Designing a minibinder for a Gemmata winged helix protein

One threonine stood out on the target, a winged helix DNA-binding domain-containing protein from Gemmata: it sat at the end of a helix, hydrogen-bonded backbone to backbone with the starting binder. All structures and binding effects here were computed, and none is an experimental finding.

Target sequence: MTDREKQPESEDAGRFAYEGLDPVLHSKARIGILTALATHPDGLSFADLTRLCSLTDGNLSRHLDTLAKTEDSKPALVKITKTFQNRRPLTTVVLTSSGRKRFREYLAHLEQVLHDAAEEADATDTAKGKTRPGLAGA

Starting binder: SRSRAMRRLLRIARRLVRYARRYLDRFARRGRRIDREEARELEEPVDRAERAYDRAIALRRARQ

Structure prediction before any mutation:
């Protein structure tokens, strides 16, 4: 499944804008970037990220810009550092401590959404109150 | 309705958890010098979310 460049997150994320569910993380590419950075706490180069996440340079650059921005009361998820290595420019990205916390909280919130969906399915069966013979065939 | 909204939430949440799982698995194979303790810290919430999804799907199939 390709990650679309249009803003599909507005379609689903807008209807999904519940407390604790961070819409900046509703992206396959950004989940991949954060997972890579979380498992490499010393950071990764831009080139490493394109390879690990199977992203084009332009695509990665746009996602990193989004992750590096400060939203109203929320600090940036990543820090981008430009240095030199072997007399060549090197862009390195690291997950901030805030970014690590927000990403872990996001995963926990996804778990809660899935748990609530399971509980609602149980409640729906109970709310029917009646076992209808036809429901077994449906 | 609430049921339709919940089904949409279920689909979205499952997709996002699947992305996290796929990337964790990929980095275990391709990542150089991944931090295994950090990987385990991410695997726990992903494991729990996947189990929650499996339970939700099983309940839906029992109703069909």
């Amino acid at each position: 499944m390709t990650d679309r460049e249009k803003q599909p997150e507005s379609e689903d994320a807008g209807r999904f804008a519940y407390e604790g569910l961070d819409p900046v993380l509703h992206s396959k590419a950004r989940i991949g970037i954060l997972t890579a950075l979380a498992t490499h706490p010393d950071g990764l180069s831009f080139a490493d990220l394109t390879r690990l996440c199977s992203l084009t340079d332009g695509n990665l650059s746009r996602h990193l810009d989004t992750l590096a921005k400060t939203e109203d009361s929320k600090p940036a998820l990543v820090k981008i550092t430009k240095t030199f290595q072997n007399r060549r420019p090197l862009t390195t990205v690291v997950l901030t401590s805030s970014g690590r916390k927000r990403f872990r909280e996001y995963l926990a919130h996804l778990e809660q959404v899935l748990h609530d969906a399971a509980e609602e399915a149980d409640a729906t069966d109970t709310a029917k109150g009646k076992t209808r013979p036809g429901l077994a065939g449906a | 309705s609430r049921s339709r909204a919940m089904r949409r939430l279920l689909r979205i949440a499952r997709r996002l958890v699947r992305y996290a799982r796929r990337y964790l698995d990929r980095f275990a194979r391709r990542g150089r010098r991944i931090d295994r303790e950090e990987a385990r810290e991410l695997e726990e919430p992903v494991d729990r979310a996947e189990r929650a999804y499996d339970r939700a799907i099983a309940l839906r199939r029992a109703r069909q």

The 64-residue binder had two helices joined by a loop, which met that threonine, T39. Both helices lay against the target helix carrying L107, L110 and L114, and the first also covered target I31 and T35. Each round mutated the parent sequence, meaning the best design so far.

Round 1. The I34V variant, modelled in complex with the target, was seemingly a weaker binder. In the binder's loop, isoleucine had rested against target T39 and H40, whereas valine, one carbon smaller, only grazed them. Binder R55 and L59 also lost contact with target D122. The loop probably needed the longer reach, and I34 stayed.

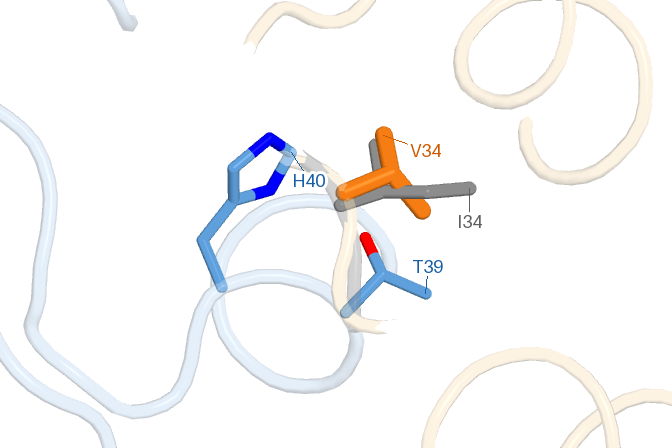
I34V beside target T39 and H40, with the old side chain in gray, the new one in orange and target residues in blue. Only one of the repeated predictions is pictured each time, with dashes for its possible hydrogen bonds; the text goes by what most predictions agree on, which may be fewer bonds.

Round 2. The short version for G31L+R48N: likely much worse binding, by prediction. The variant could not be placed reliably on the target and was dropped. Loop residue G31 had brushed target H40, while R48 in the second helix had formed a salt bridge with target E111. Losing either glycine's flexibility or arginine's charge could have been responsible.

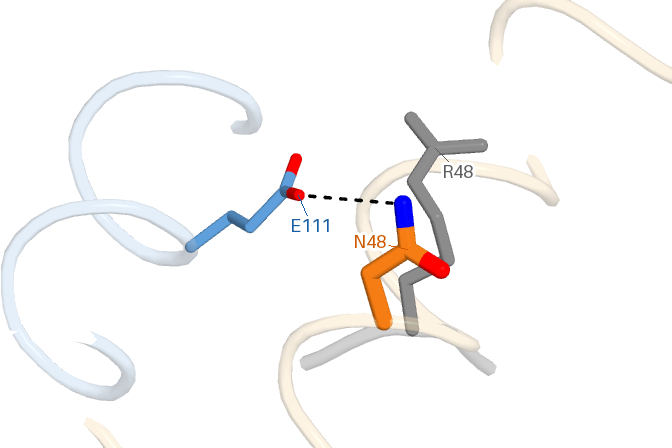
R48N shown with target E111.

Round 3. Adding R26Q+I34T to the binder was expected to make binding far weaker, and the pair was discarded. No dependable complex emerged. In the parent sequence, first-helix R26 had hydrogen-bonded to the backbone of target L52, and I34 had leaned on target T39 and H40. Both replacements were shorter and threonine was more polar than isoleucine, but their effects could not be separated.

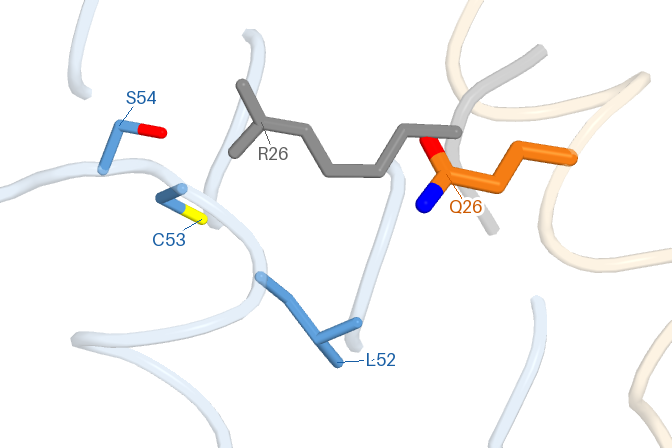
R26Q near target L52, C53 and S54.

Round 4. Predicted binding after A56R was much weaker, with no convincing bound arrangement. This second-helix alanine had sat against target A118. Facing alanines let helices approach closely, so a long, charged arginine probably lacked room. The parent sequence kept A56.

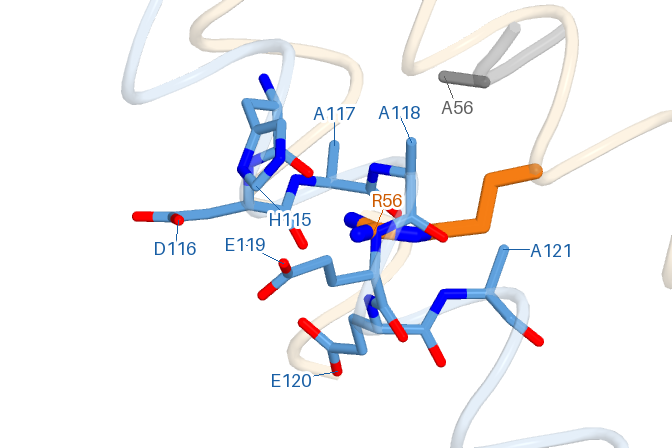
A56R laid onto the earlier design's pose, along target H115 to A121.

Round 5. Modelled with the target, the D35E variant appeared to be a far weaker binder. Loop residue D35 had made the backbone hydrogen bond with target T39 and touched P41. Glutamate instead lay against target T39 and H40 without that bond, and the binder shifted: its L16 traded target L110 for Y106, and its R15 approached the similarly positive target K28. Since the mutation preserved charge, loop geometry was the likely problem. D35 remained.

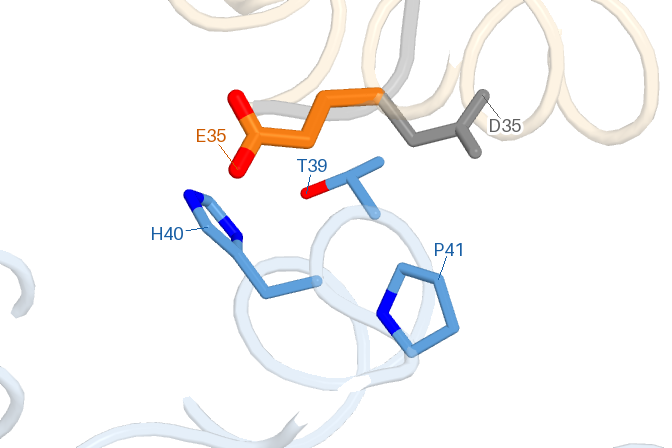
D35E with target T39, H40 and P41.

Round 6. The short version for R2H: likely no change in predicted binding. Near the start of the first helix, arginine had lacked a consistent partner, while histidine hydrogen-bonded to target E120. Such a peripheral bond may gain little over bonding to water. The parent sequence stood.

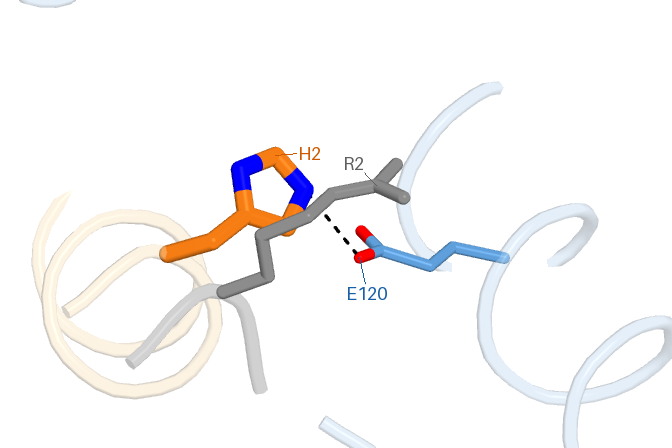
R2H shown with target E120.

Round 7. Adding I12Y+A49Y was predicted to weaken binding greatly, and neither mutation was kept. The variant's position on the target was uncertain. First-helix I12 had made no regular contact, but second-helix A49 had nestled against target E111. A tyrosine ring may have crowded that space, although the other tyrosine could also have interfered.

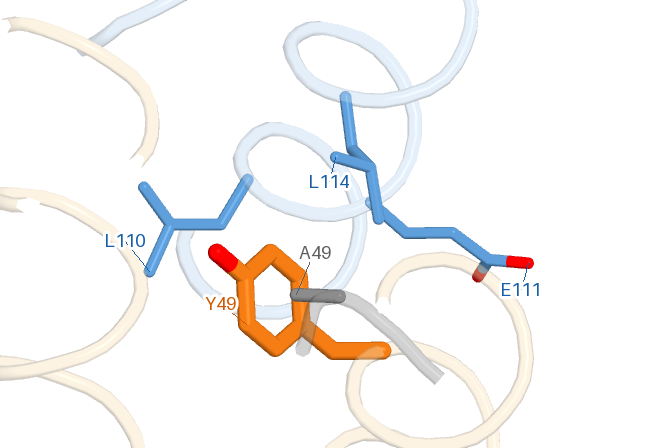
A49Y near target L110, E111 and L114.

Round 8. Computed binding after L16Q was stronger. In the first helix, leucine had lain among target H26, I31 and L110. Glutamine still touched L110, settled against target Y106, and hydrogen-bonded to both Y106 and the backbone of target L25. Its amide apparently satisfied polar groups that leucine could not. Elsewhere, binder Y23 gained contact with target I31, and binder R55 lost its salt bridge to target D122. L16Q entered the parent sequence.

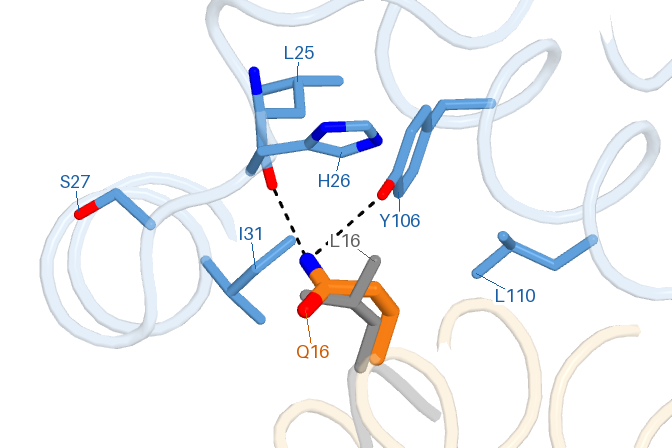
L16Q among target L25, H26, I31, Y106 and L110.

Round 9. The modelled M6H+I57Y variant seemed no different as a binder and was set aside. In the first helix, histidine exchanged methionine's packing against target A117 and E120 for a hydrogen bond to E120, perhaps an even trade. Second-helix position 57 had no lasting target contact with either side chain.

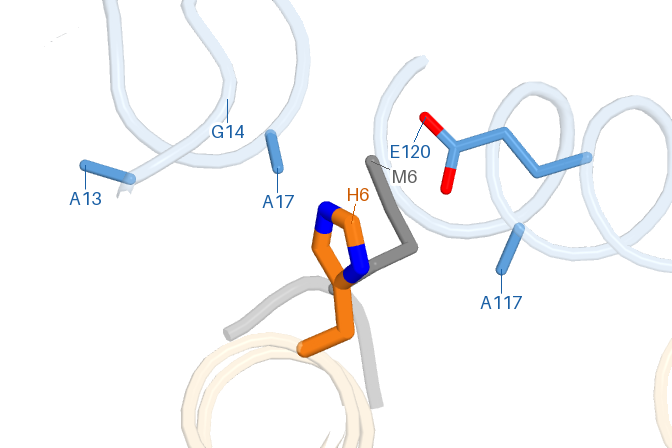
M6H with target residues including A117 and E120.

Round 10. The short version for Y23T+Y53F: much worse predicted binding, so neither was retained. First-helix Y23 had spread across target K28, I31, G32 and T35, but threonine reached only T35. Binder A13 also lost target V113. In the second helix, F53 preserved tyrosine's contact with target L114. These contacts suggested that the missing ring at 23 mattered, though it was not tested alone.

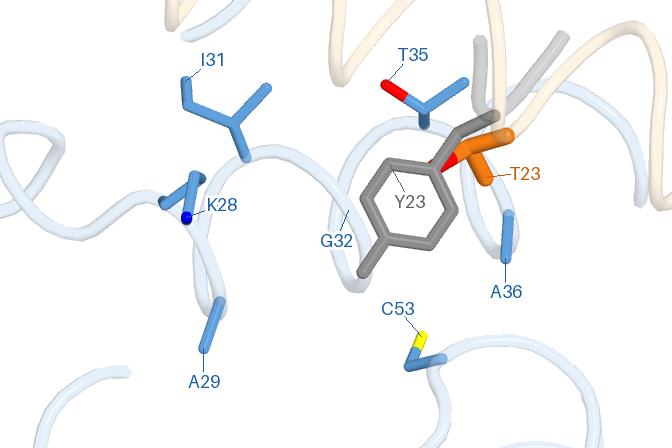
Y23T beside target K28, I31, G32 and T35.

Round 11. Adding M6Q+Y23F was expected to leave binding about the same. Phenylalanine covered the same target patch as Y23, suggesting that the ring mattered more than its hydroxyl. Q6 gave up methionine's packing and only skimmed target E120, while binder L9 picked up target L21. The parent sequence was unchanged.

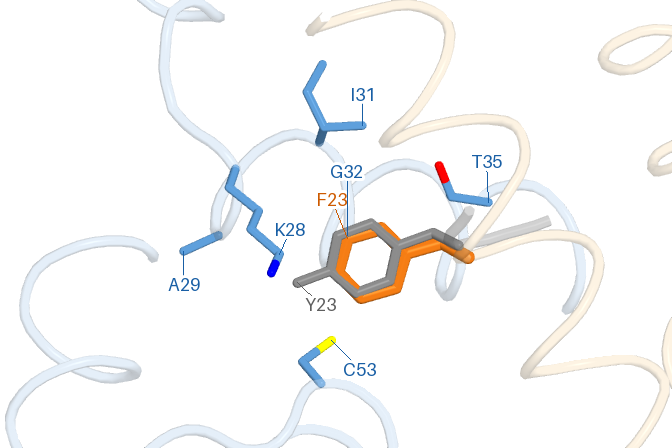
Y23F beside target K28, I31, G32 and T35.

Round 12. Predicted binding after L42K was far weaker, and no trustworthy complex was found. This second-helix leucine had fitted among target T35, A38 and F103. Lysine would probably have buried a charge in that largely nonpolar pocket, at the cost of shedding its water. L42 stayed.

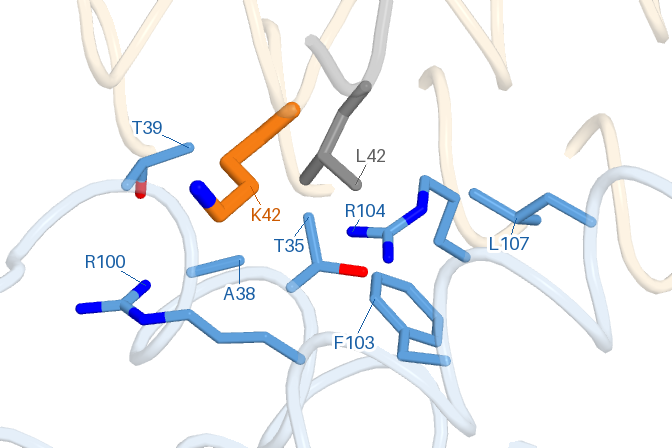
L42K among target T35, A38, F103 and their neighbours.

Round 13. The L9R+I34L+R61T variant, modelled on the target, seemed to bind about as well as the parent sequence and was not adopted. First-helix R9 lost most of leucine's contact with target V113, loop L34 maintained contact with target T39, and second-helix position 61 remained unengaged. Binder E38 gained a salt bridge to target R104, so small gains and losses may have cancelled.

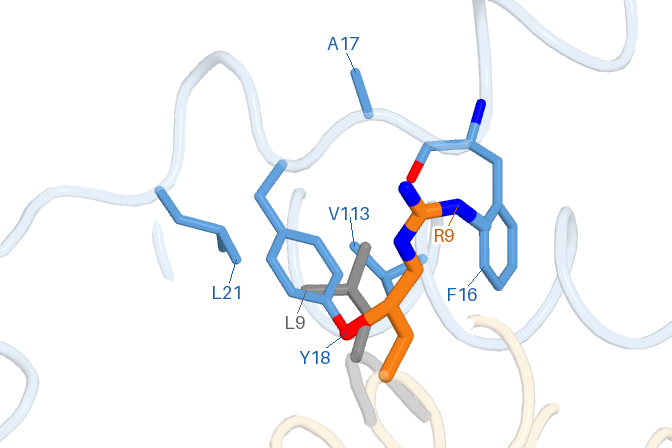
L9R near target F16, Y18, L21 and V113.

Round 14. The short version for L10F+A52Q: likely better binding, as modelled. First-helix F10 presented a larger nonpolar surface to the same target residues, L114 and A117. Second-helix Q52 kept alanine's contact with target L114 and extended to H115. Binder A13 also met target L110, and binder R55 formed a salt bridge with target E119. Fuller packing around L114 plausibly helped, and the pair joined the parent sequence together.

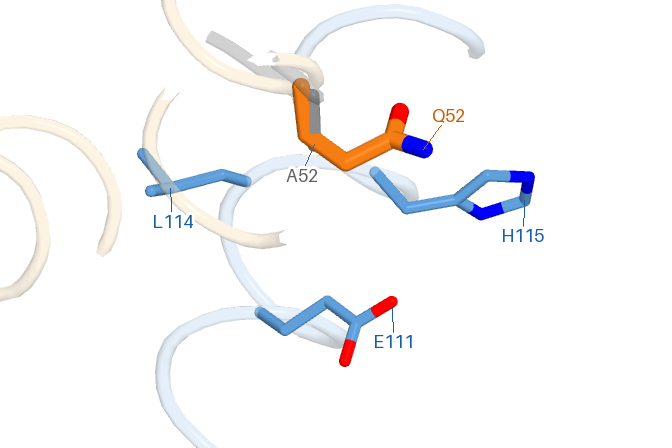
A52Q with target E111, L114 and H115.

Round 15. Adding V17P+V46S was predicted to make binding much weaker, leaving no credible placement. The valines, one on each binder helix, had contacted target L110 and L107 respectively. Proline tends to break a helix and serine offers little nonpolar surface, so either could have undermined the interface. Both valines were kept.

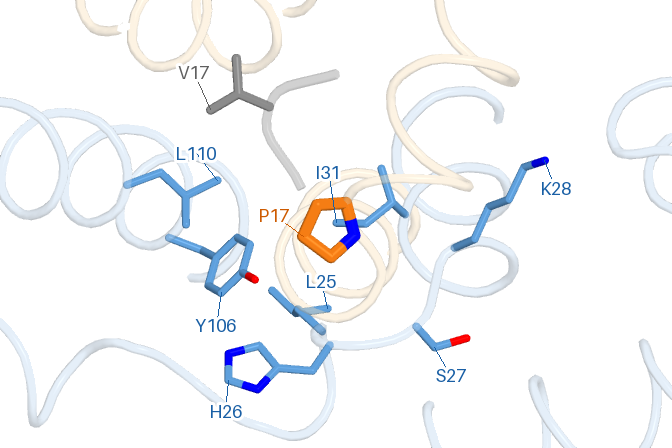
V17P laid onto the earlier design's pose, near target I31, Y106 and L110.

Round 16. Computed binding after R2L+R63N was essentially the same. Near the binder's N terminus, L2 found target A117 and E120, where arginine had held no stable contact. Near its C terminus, N63 touched target D125 as arginine had. The added packing brought no evident benefit, and the parent sequence stood.

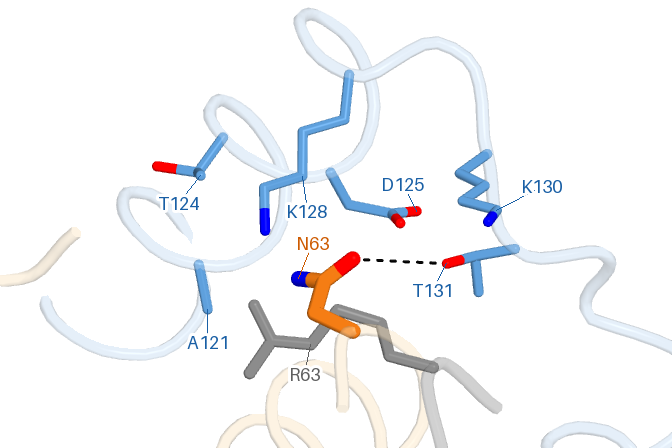
R63N near target A121, T124, D125 and K128.

Round 17. The M6Q+G31D+R63N variant, modelled in the complex, was seemingly a stronger binder and became the parent sequence. Q6 replaced packing against target Y18 and A117 with a hydrogen bond to E120. In the loop, where glycine had lacked a steady partner, D31 hydrogen-bonded to target H40 and touched L52. N63 stayed against target D125 and bonded to the backbone of A121. Binder R33 and E38 gained salt bridges to target D48 and R104 respectively. Binder R22 no longer sat near the like charge of target K28, although R33 now neared target R51. M6Q and R63N had each appeared in neutral combinations, hinting at a role for D31, but no variant isolated it.

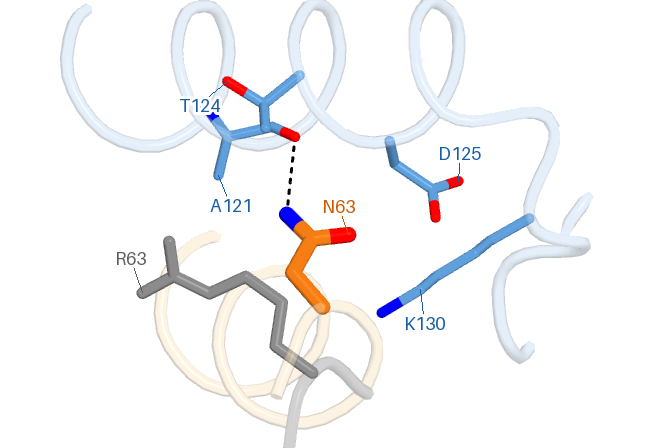
R63N with the old binder laid onto the new pose, near target A121, T124 and D125.

Round 18. The short version for Q16V+Y23I+A49R: far worse expected binding, with no reliable bound structure. Valine could not supply Q16's hydrogen bonds to target L25 and Y106, isoleucine lacked the ring that had covered target K28, I31, G32 and T35, and arginine was perhaps too bulky beside target E111 despite its opposite charge. Any of these could have contributed, and all were dropped.

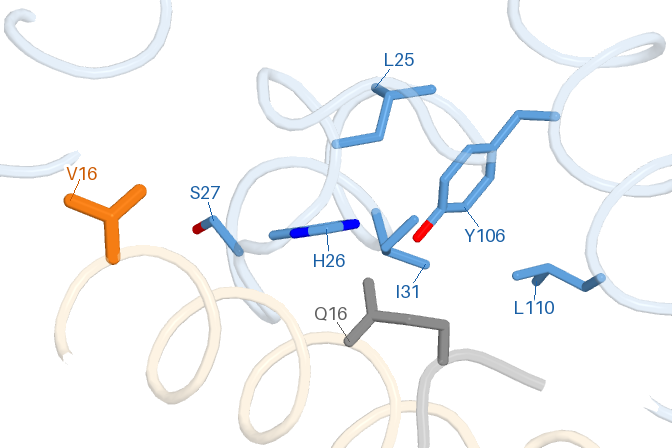
Q16V laid onto the earlier design's pose, near target L25, Y106 and L110.

The best design overall carried M6Q+L10F+L16Q+G31D+A52Q+R63N. Its interface was modelled with confidence, and its predicted binding was far better than that of the starting binder.

Final binder: SRSRAQRRLFRIARRQVRYARRYLDRFARRDRRIDREEARELEEPVDRAERQYDRAIALRRANQ

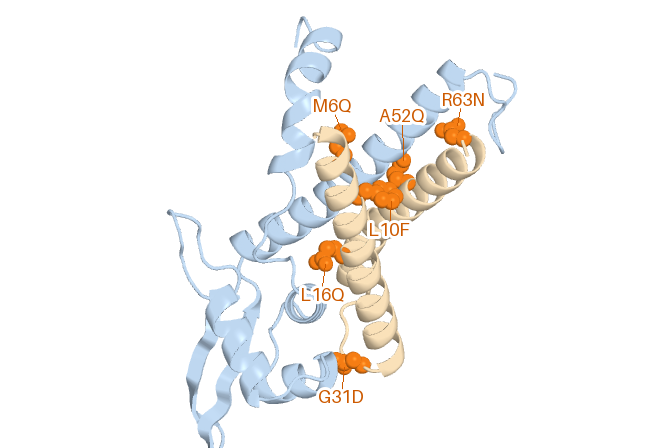
The whole final complex, with the target in pale blue, the binder in pale orange and side chains that differ from the start as orange spheres.

Against this target, the predictions favored a nonpolar core with well-placed polar partners. The core included an aromatic ring at binder position 23 over target I31 and G32, leucine at 42 against target F103, and valines at 17 and 46 facing target L110 and L107. Glutamine at 16, bonding to target Y106 and the L25 backbone, was the only improvement traced to a single mutation. Phenylalanine at 10 and glutamine at 52 were favored as a pair around target L114.

In the binder's loop, the predictions favored isoleucine or possibly leucine at 34, and aspartate at 35 with its backbone bond to target T39. Hydrogen-bonding side chains at 6, 31 and 63 helped as a group, while binder E38, R48 and R55 met opposite charges along the target helix. The clearest things to avoid were a positive charge at 42, a bulky replacement for alanine at 56, a longer acid at 35 and a shorter side chain at 34. Combined mutations also cautioned, less directly, against enlarging position 49, removing the ring at 23 or putting proline within the first helix.